Side-chain changes in a minibinder against flavin reductase

The target was flavin reductase from Clostridium sp. AM58-1XD.

Target sequence: MSYGVYIVTTMDGDRPVGCTANSVAQVTADPCYITASIHHDNFTNECIQKAGKFAFSILKEDSKPILIGKFGFRSSRDTDKFEGTEYELADGMPVLKDTKGYVVCEVINTMETETHTIFLGKAVEGEVYDSETPAMTYEYYHRVIKGKSPKTAPVSYRE

Starting binder sequence: MYSKEELSKMSLEELVEVAKKMVENGVDDFYYIERVANAAYERAEKEKGEEIINAVFELFPVSMFLSAYGNPELFKRLVLAFLKEAGRRQ

Modelled complex:
């Protein structure tokens, strides 16, 4: 199975925060429930817990590596990851504009593991920005963007 | 080790040395490594610009960013690799 690539976002008070993630999944259709699994060391985790709410933006096949790296390499703990990135607020949550679209979720429950919090969110808002460009998938990124050599990646796409 | 303010004043070359010391000394303070990573990105953006940073990030699989959480050994090596690659480019 191929995973999507997402930017999971929330608020730290009135400051937007977020991280690159691939662990977002719809688990029911009606009501629409979403899980997001976020590592305990990720600053976005503690911000989601405080806010009780998160969003995720769905990256496109043509989303640039710099976007993934801006949210994956850096921490929102004491820097502004959103500088130079087009976003808006949807139901109080930051969502990225140059994407497939977004979903906003209210956290209704959590499950703790040794390393991650699994947030169970009820989808409360969403929008499609680009219905034509295919979504960025983890498999597409490795096959096409990194492109030239998926043979040495040891773990992530065999899950 | 270094504060956010101290790191923000360093050049890319100085930050390479900071990252080398992190690896050599076996630093496992994840939040300190994050602080160095933030400084590395900001300095690289200022000195090299977004096109170069985008080219550098093309070299890193998404799985490395996702795997860095909870893995200080991997994360500090990613920071060092980023700084070296960004510094090499014109």
């Amino acid at each position: 199975m191929s995973y999507g690539v997402y930017i999971v976002t929330t608020m730290d008070g009135d400051r937007p925060v977020g991280c690159t993630a691939n662990s977002v999944a719809q688990v029911t259709a009606d009501p629409c429930y979403i899980t997001a699994s976020i590592h305990h060391d990720n600053f976005t985790n503690e911000c989601i817990q405080k806010a009780g709410k998160f969003a995720f933006s769905i990256l496109k096949e043509d989303s640039k590596p710099i976007l993934i790296g801006k949210f994956g390499f850096r921490s929102s703990r004491d820097t502004d990851k959103f500088e130079g990135t087009e976003y808006e607020l949807a139901d109080g949550m930051p969502v990225l504009k140059d994407t497939k679209g977004y979903v906003v979720c209210e956290v209704i429950n959590t499950m703790e593991t040794e390393t991650h919090t699994i947030f169970l969110g009820k989808a409360v808002e969403g929008e499609v920005y680009d219905s034509e460009t295919p979504a960025m998938t983890y498999e597409y990124y490795h096959r096409v963007i990194k492109g030239k050599s998926p043979k040495t990646a040891p773990v992530s796409y065999r899950e | 080790m270094y504060s956010k303010e101290e790191l923000s004043k360093m050049s890319l070359e100085e930050l390479v040395e900071v990252a080398k010391k992190m690896v050599e000394n076996g630093v496992d303070d994840f939040y300190y490594i994050e602080r160095v990573a933030n400084a590395a990105y900001e300095r690289a953006e200022k000195e090299k610009g977004e096109e170069i940073i985008n080219a550098v990030f093309e070299l890193f699989p998404v799985s490395m960013f996702l795997s860095a959480y909870g893995n200080p050994e991997l994360f500090k090596r990613l920071v060092l690799a980023f700084l070296k690659e960004a510094g090499r480019r014109q």

All structures and binding outcomes described here were derived from computed models of the interface, and none was measured.

The first mutant changed binder Ile53 to Tyr in helix 4 and Val62 to Leu in helix 5, giving a large predicted loss of binding against the starting design, the initial template. Ile53 had rested on target Ile66, and Val62 on target Ile68 and Tyr141. The mutant could not be placed reliably on the target, and either larger side chain may have crowded its site.

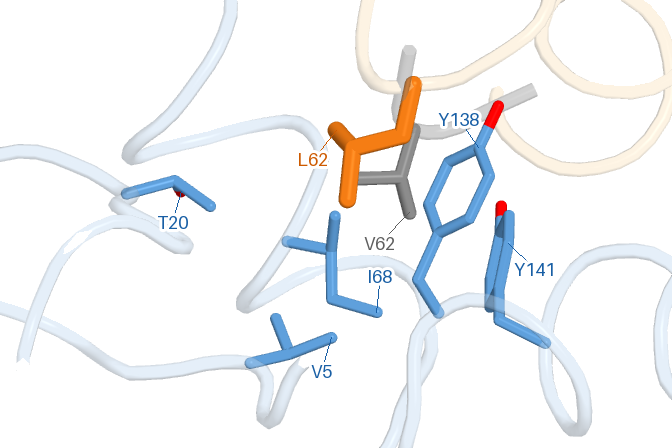
Binder Val62 to Leu near target Ile68 and Tyr141, with the old side chain gray, the new one orange and target residues blue. The close-ups each come from a single predicted structure, whose polar contacts are dashed; the text counts only contacts that most of the models share.

Changing binder Asn54 to Lys in helix 4 and Phe82 to Leu in helix 6 was predicted to impair binding severely. Asn54 had hydrogen-bonded to the backbone of target Ile66, while Phe82 had lain against target Phe73. No dependable complex emerged, and the two effects could not be separated.

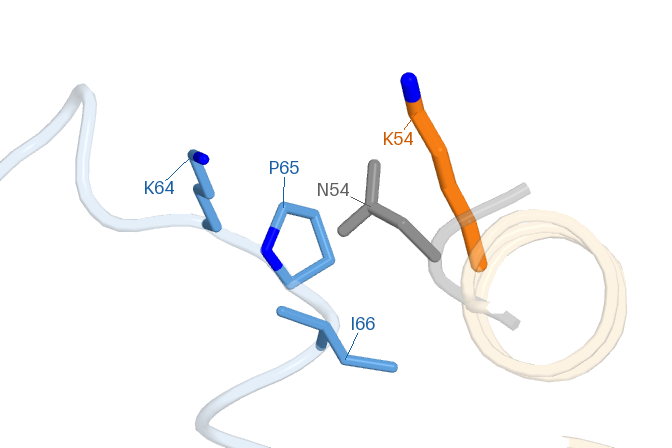
Binder Asn54 to Lys near target Lys64, Pro65 and Ile66.

Binder Val62 to Ile left predicted binding essentially unchanged. Isoleucine, branched like valine, kept target Ile68 and Tyr141 and also reached target Val5, while binder Ser63 lost its hydrogen bond to target Tyr138. The template kept valine.

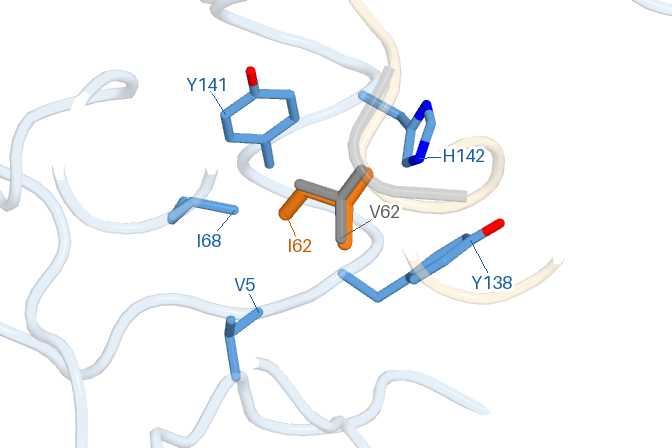
Binder Val62 to Ile among target Val5, Ile68 and Tyr141.

Binder Phe82 to Tyr brought a large predicted loss, with no credible binding arrangement. Tyrosine added only a hydroxyl to the ring that had met target Phe73, suggesting little room there for extra bulk or polarity.

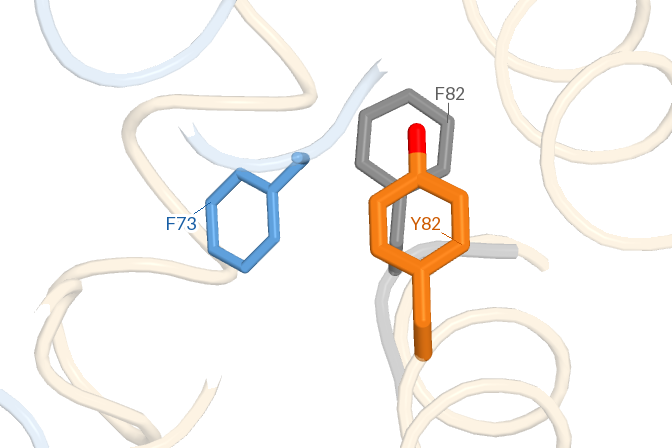
Binder Phe82 to Tyr beside target Phe73.

Binder Ser63 to Glu in helix 5, with Phe75 to His in helix 6, gave a predicted gain, and this mutant became the template. The longer glutamate kept serine's hydrogen bond to target Tyr138 and added one to target His142. Phe75 had only grazed target Phe73, and histidine made no lasting contact. The new bond was a plausible cause, although neither change was tested alone.

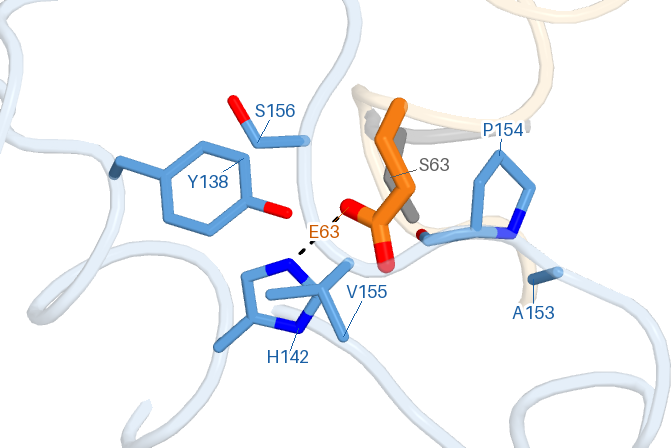
Binder Ser63 to Glu near target Tyr138 and His142.

In the loop after helix 5, binder Gly70 to His was predicted to impair binding. Glycine had scarcely met target His39 and Asp41, whereas histidine packed against target His39 and His116. However, binder Tyr69 exchanged its contacts with target His39, Asp41 and Asn42 for a hydrogen bond to the backbone of target Arg74. The added side chain apparently displaced a useful neighbor.

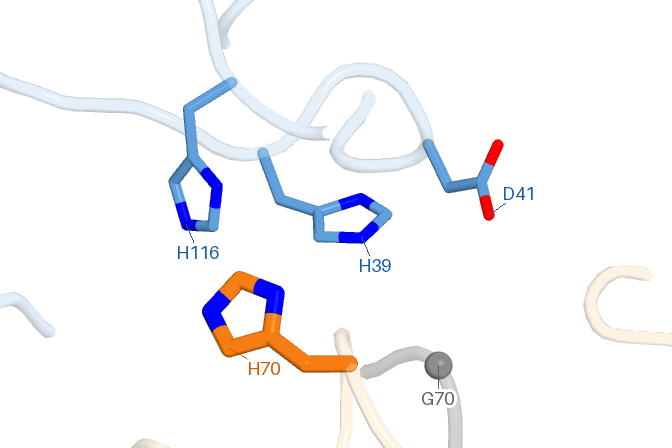
Binder Gly70 to His near target His39, Asp41 and His116.

A large predicted loss followed the change of binder Asn54 to Asp, and the model found no reliable placement. Asparagine had contacted target Pro65 and Ile66 and hydrogen-bonded to the Ile66 backbone. Aspartate is similar in size but charged and lacks the amide hydrogen donor, so that bond may have been essential.

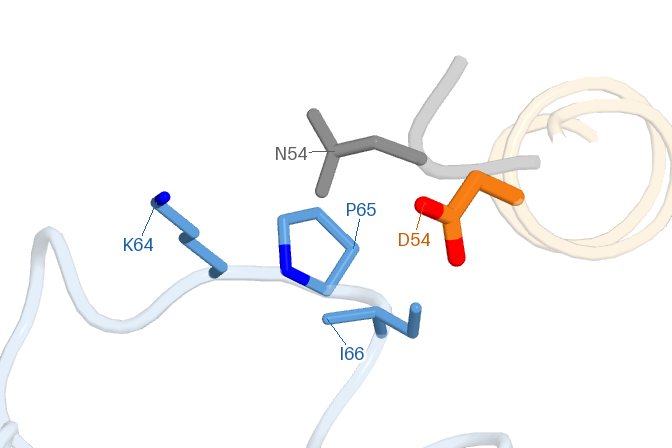
Binder Asn54 to Asp near target Pro65 and Ile66.

Binder Glu58 to Arg, in helix 4, produced a predicted loss. Arginine still touched target Pro65, and the residue gained hydrogen bonds to the backbone of target Ile145 and Gly147. Further contacts formed nearby, but binder Lys4, Phe65 and Tyr69 lost interactions with target Asp78, Ile68 and Asn42, respectively. The binder may have shifted at the expense of its established fit.

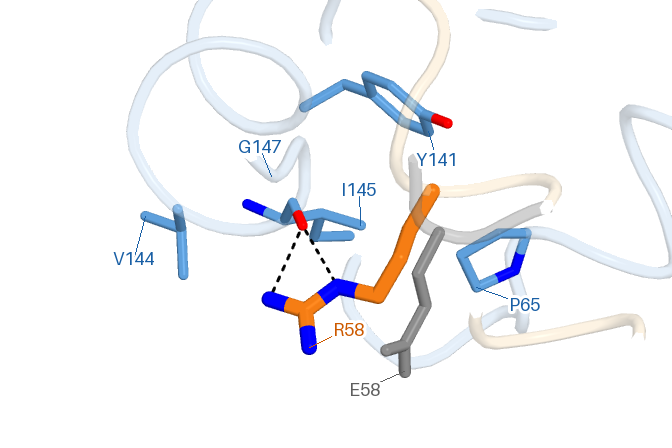
Binder Glu58 to Arg near target Pro65, Ile145 and Gly147.

In helix 5, binder Leu66 to Glu was predicted to improve binding and was carried forward. Leucine had packed against target Asn22, whereas glutamate lay against target Ala21. Binder Pro61 and Leu74 also reached target Tyr157 and Val155. Later models showed Glu66 hydrogen-bonding to target Asn22 and Ser23, suggesting that this polar patch suited a carboxylate better than a hydrocarbon.

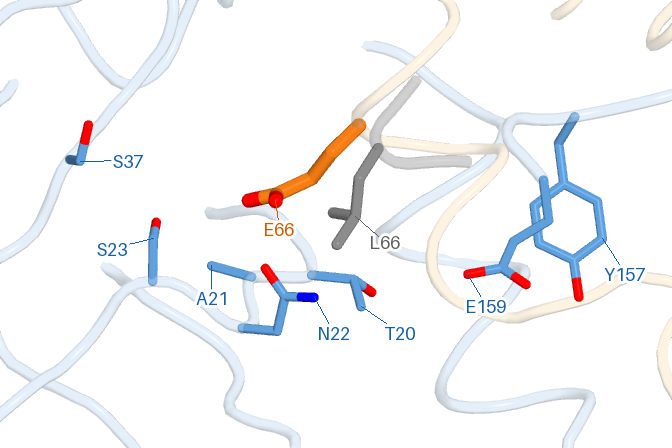
Binder Leu66 to Glu near target Ala21, Asn22 and Ser23.

Combining binder Leu59 to Phe, in helix 4, with Glu63 to Leu caused a large predicted loss. Leu59 had only brushed target Lys146, Thr152 and Ala153, and phenylalanine found no stable partner. Leu63 still rested on target Tyr138 but could not form glutamate's hydrogen bonds to target Tyr138, His142 and Tyr157. Their removal was the likelier cause, though the phenylalanine may have contributed.

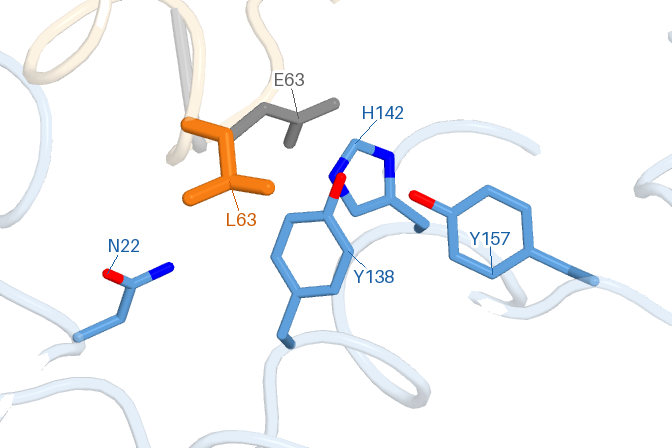
Binder Glu63 to Leu near target Tyr138, His142 and Tyr157.

Binder Phe30 to Tyr in helix 3, together with Leu59 to Gly, yielded a predicted gain and a new template. Tyrosine packed against target Asp41 as phenylalanine had, and glycine remained marginally in touch with target Lys146. Binder Pro61 and Leu74 lost their recently acquired contacts. These differences did not explain the gain or assign it to either change.

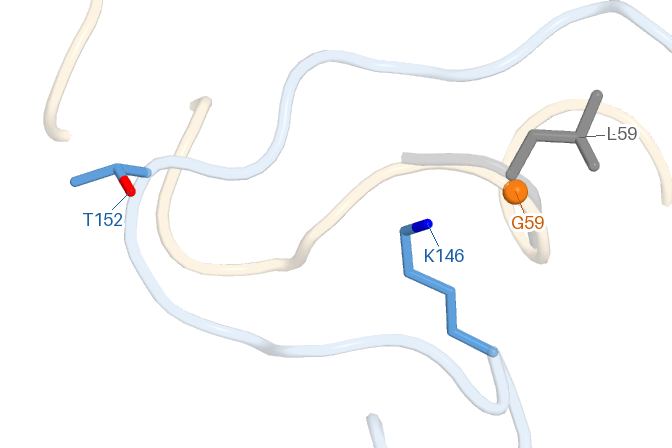
Binder Leu59 to Gly near target Lys146 and Thr152.

Predicted binding was about the same after binder Met64 to Val in helix 5 and Arg89 to Gln near the C-terminus. Neither position engaged the target consistently before or after, which fitted the neutral result. The changes were not retained.

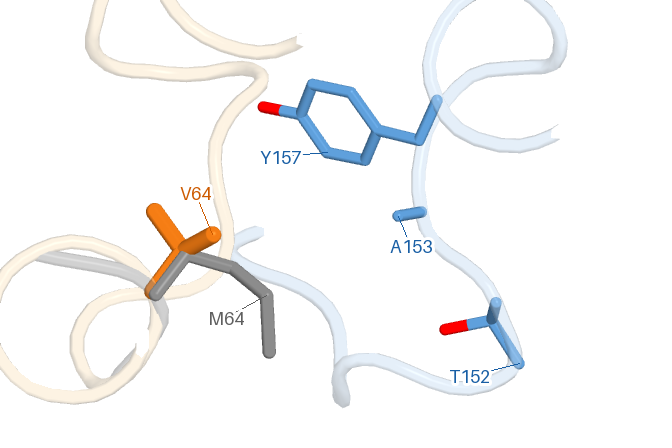
Binder Met64 to Val near target Thr152, Ala153 and Tyr157.

Binder Phe82 to Asn was predicted to impair binding greatly, and no trustworthy complex was obtained. A small polar amide probably could not replace the broad nonpolar surface that phenylalanine had presented to target Phe73.

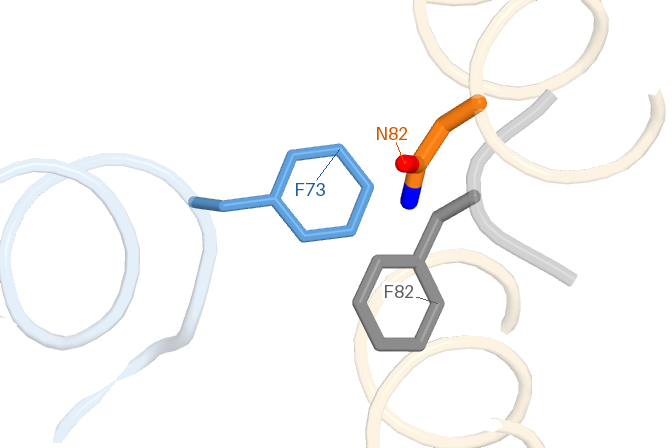
Binder Phe82 to Asn beside target Phe73.

In helix 3, binder Tyr31 to Arg gave a predicted gain and entered the template. Like tyrosine, arginine packed against target Arg77, although this brought two positive charges together, and binder Tyr69 lost its hydrogen bond to target Asn42. Arginines can stack, and the salt bridge from binder Glu34 to target Arg77 may have offset the repulsion, but the contacts gave no clear reason for an improvement.

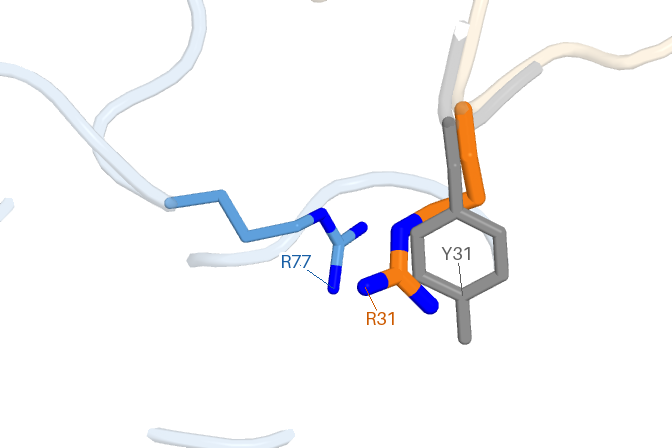
Binder Tyr31 to Arg beside target Arg77.

Shortening binder Arg31 to Ser led to a large predicted loss. Serine removed the charge repulsion but no longer reached target Arg77, and new contacts from binder Phe60 and Glu85 to target Pro154 did not compensate. Taken with the tyrosine result, this suggested that reach mattered more here than avoiding a like charge.

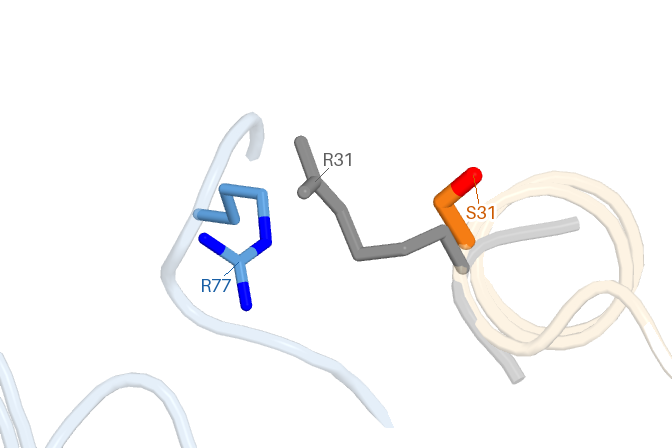
Binder Arg31 to Ser beside target Arg77.

Binder Val79 to Ala, in helix 6, was predicted to impair binding sharply. Alanine still touched target Phe73, but binder Glu66 lost its hydrogen bond to target Ser23, and binder Tyr69 gained one to the backbone of target Arg74. The smaller side chain may have loosened the packing around target Phe73 and let the binder shift.

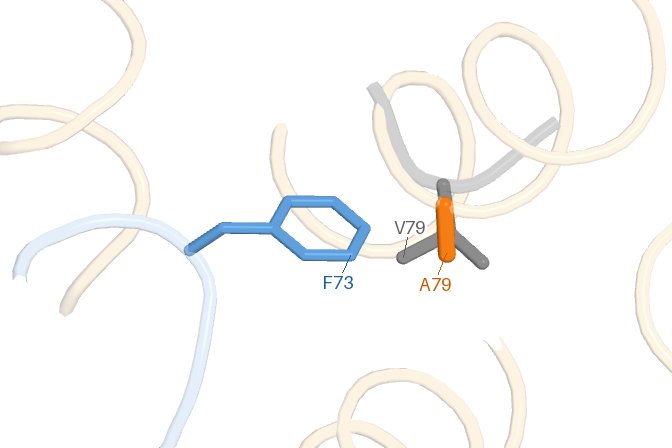
Binder Val79 to Ala beside target Phe73.

Pairing binder Tyr30 to Gln with Phe82 to Val resulted in a large predicted loss. The new residues still contacted target Asp41 and Phe73, respectively, but binder Phe65 lost target Gly69, despite new hydrogen bonds from binder Tyr69 and Gly70. The loss resembled those of the other Phe82 mutants, although the glutamine could have shared responsibility.

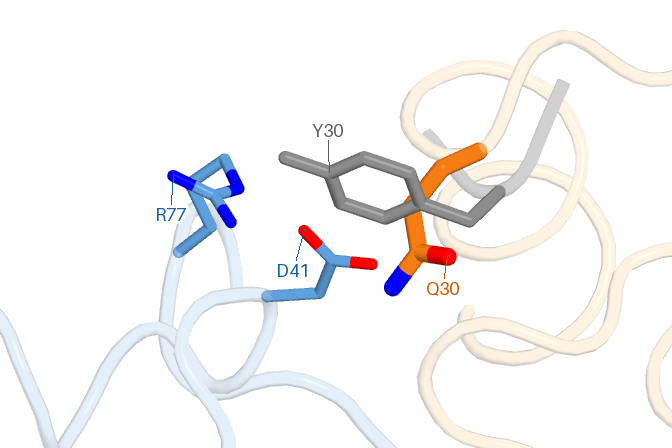
Binder Tyr30 to Gln near target Asp41 and Arg77.

The best design carried Phe30 to Tyr, Tyr31 to Arg, Leu59 to Gly, Ser63 to Glu, Leu66 to Glu and Phe75 to His. Its interface was modelled with confidence and showed a large predicted gain over the starting binder.

Final binder sequence: MYSKEELSKMSLEELVEVAKKMVENGVDDYRYIERVANAAYERAEKEKGEEIINAVFEGFPVEMFESAYGNPELHKRLVLAFLKEAGRRQ

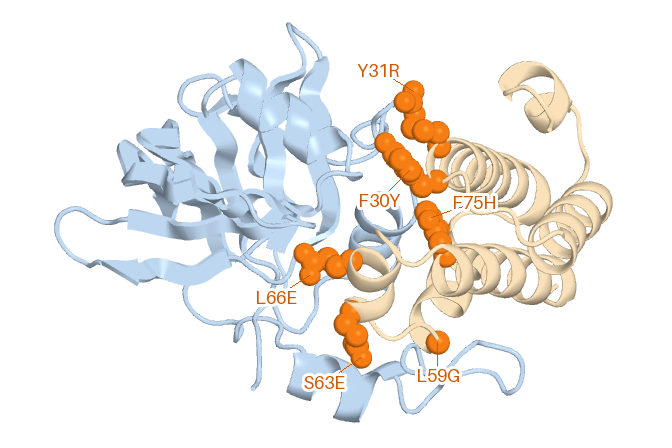
The final complex, with the target pale blue, the binder pale orange and side chains that differ from the start as orange spheres.

Overall, the predictions favored close nonpolar packing around target Phe73, supplied by binder Ala37, Tyr41, Phe57, Phe65, Val79 and Phe82. Every mutant that replaced Val79 or Phe82 showed a large predicted loss. Beside this core, the models favored binder Asn54 at the backbone of target Ile66, and valine or isoleucine at binder position 62 against target Ile68 and Tyr141.

At the polar margins, the predictions favored glutamate at binder position 66 for target Asn22 and Ser23 and, on evidence from paired changes, at position 63 for target Tyr138 and His142. Binder position 31 appeared to need a side chain long enough to lie against target Arg77, with arginine preferred, while the untested Glu34 and Asn38 held hydrogen bonds to target Ser75 and Asp78. The models argued against a charge at binder position 54, a short residue at 31, arginine at 58 and histidine at 70, the last two having added local contacts while disrupting existing ones.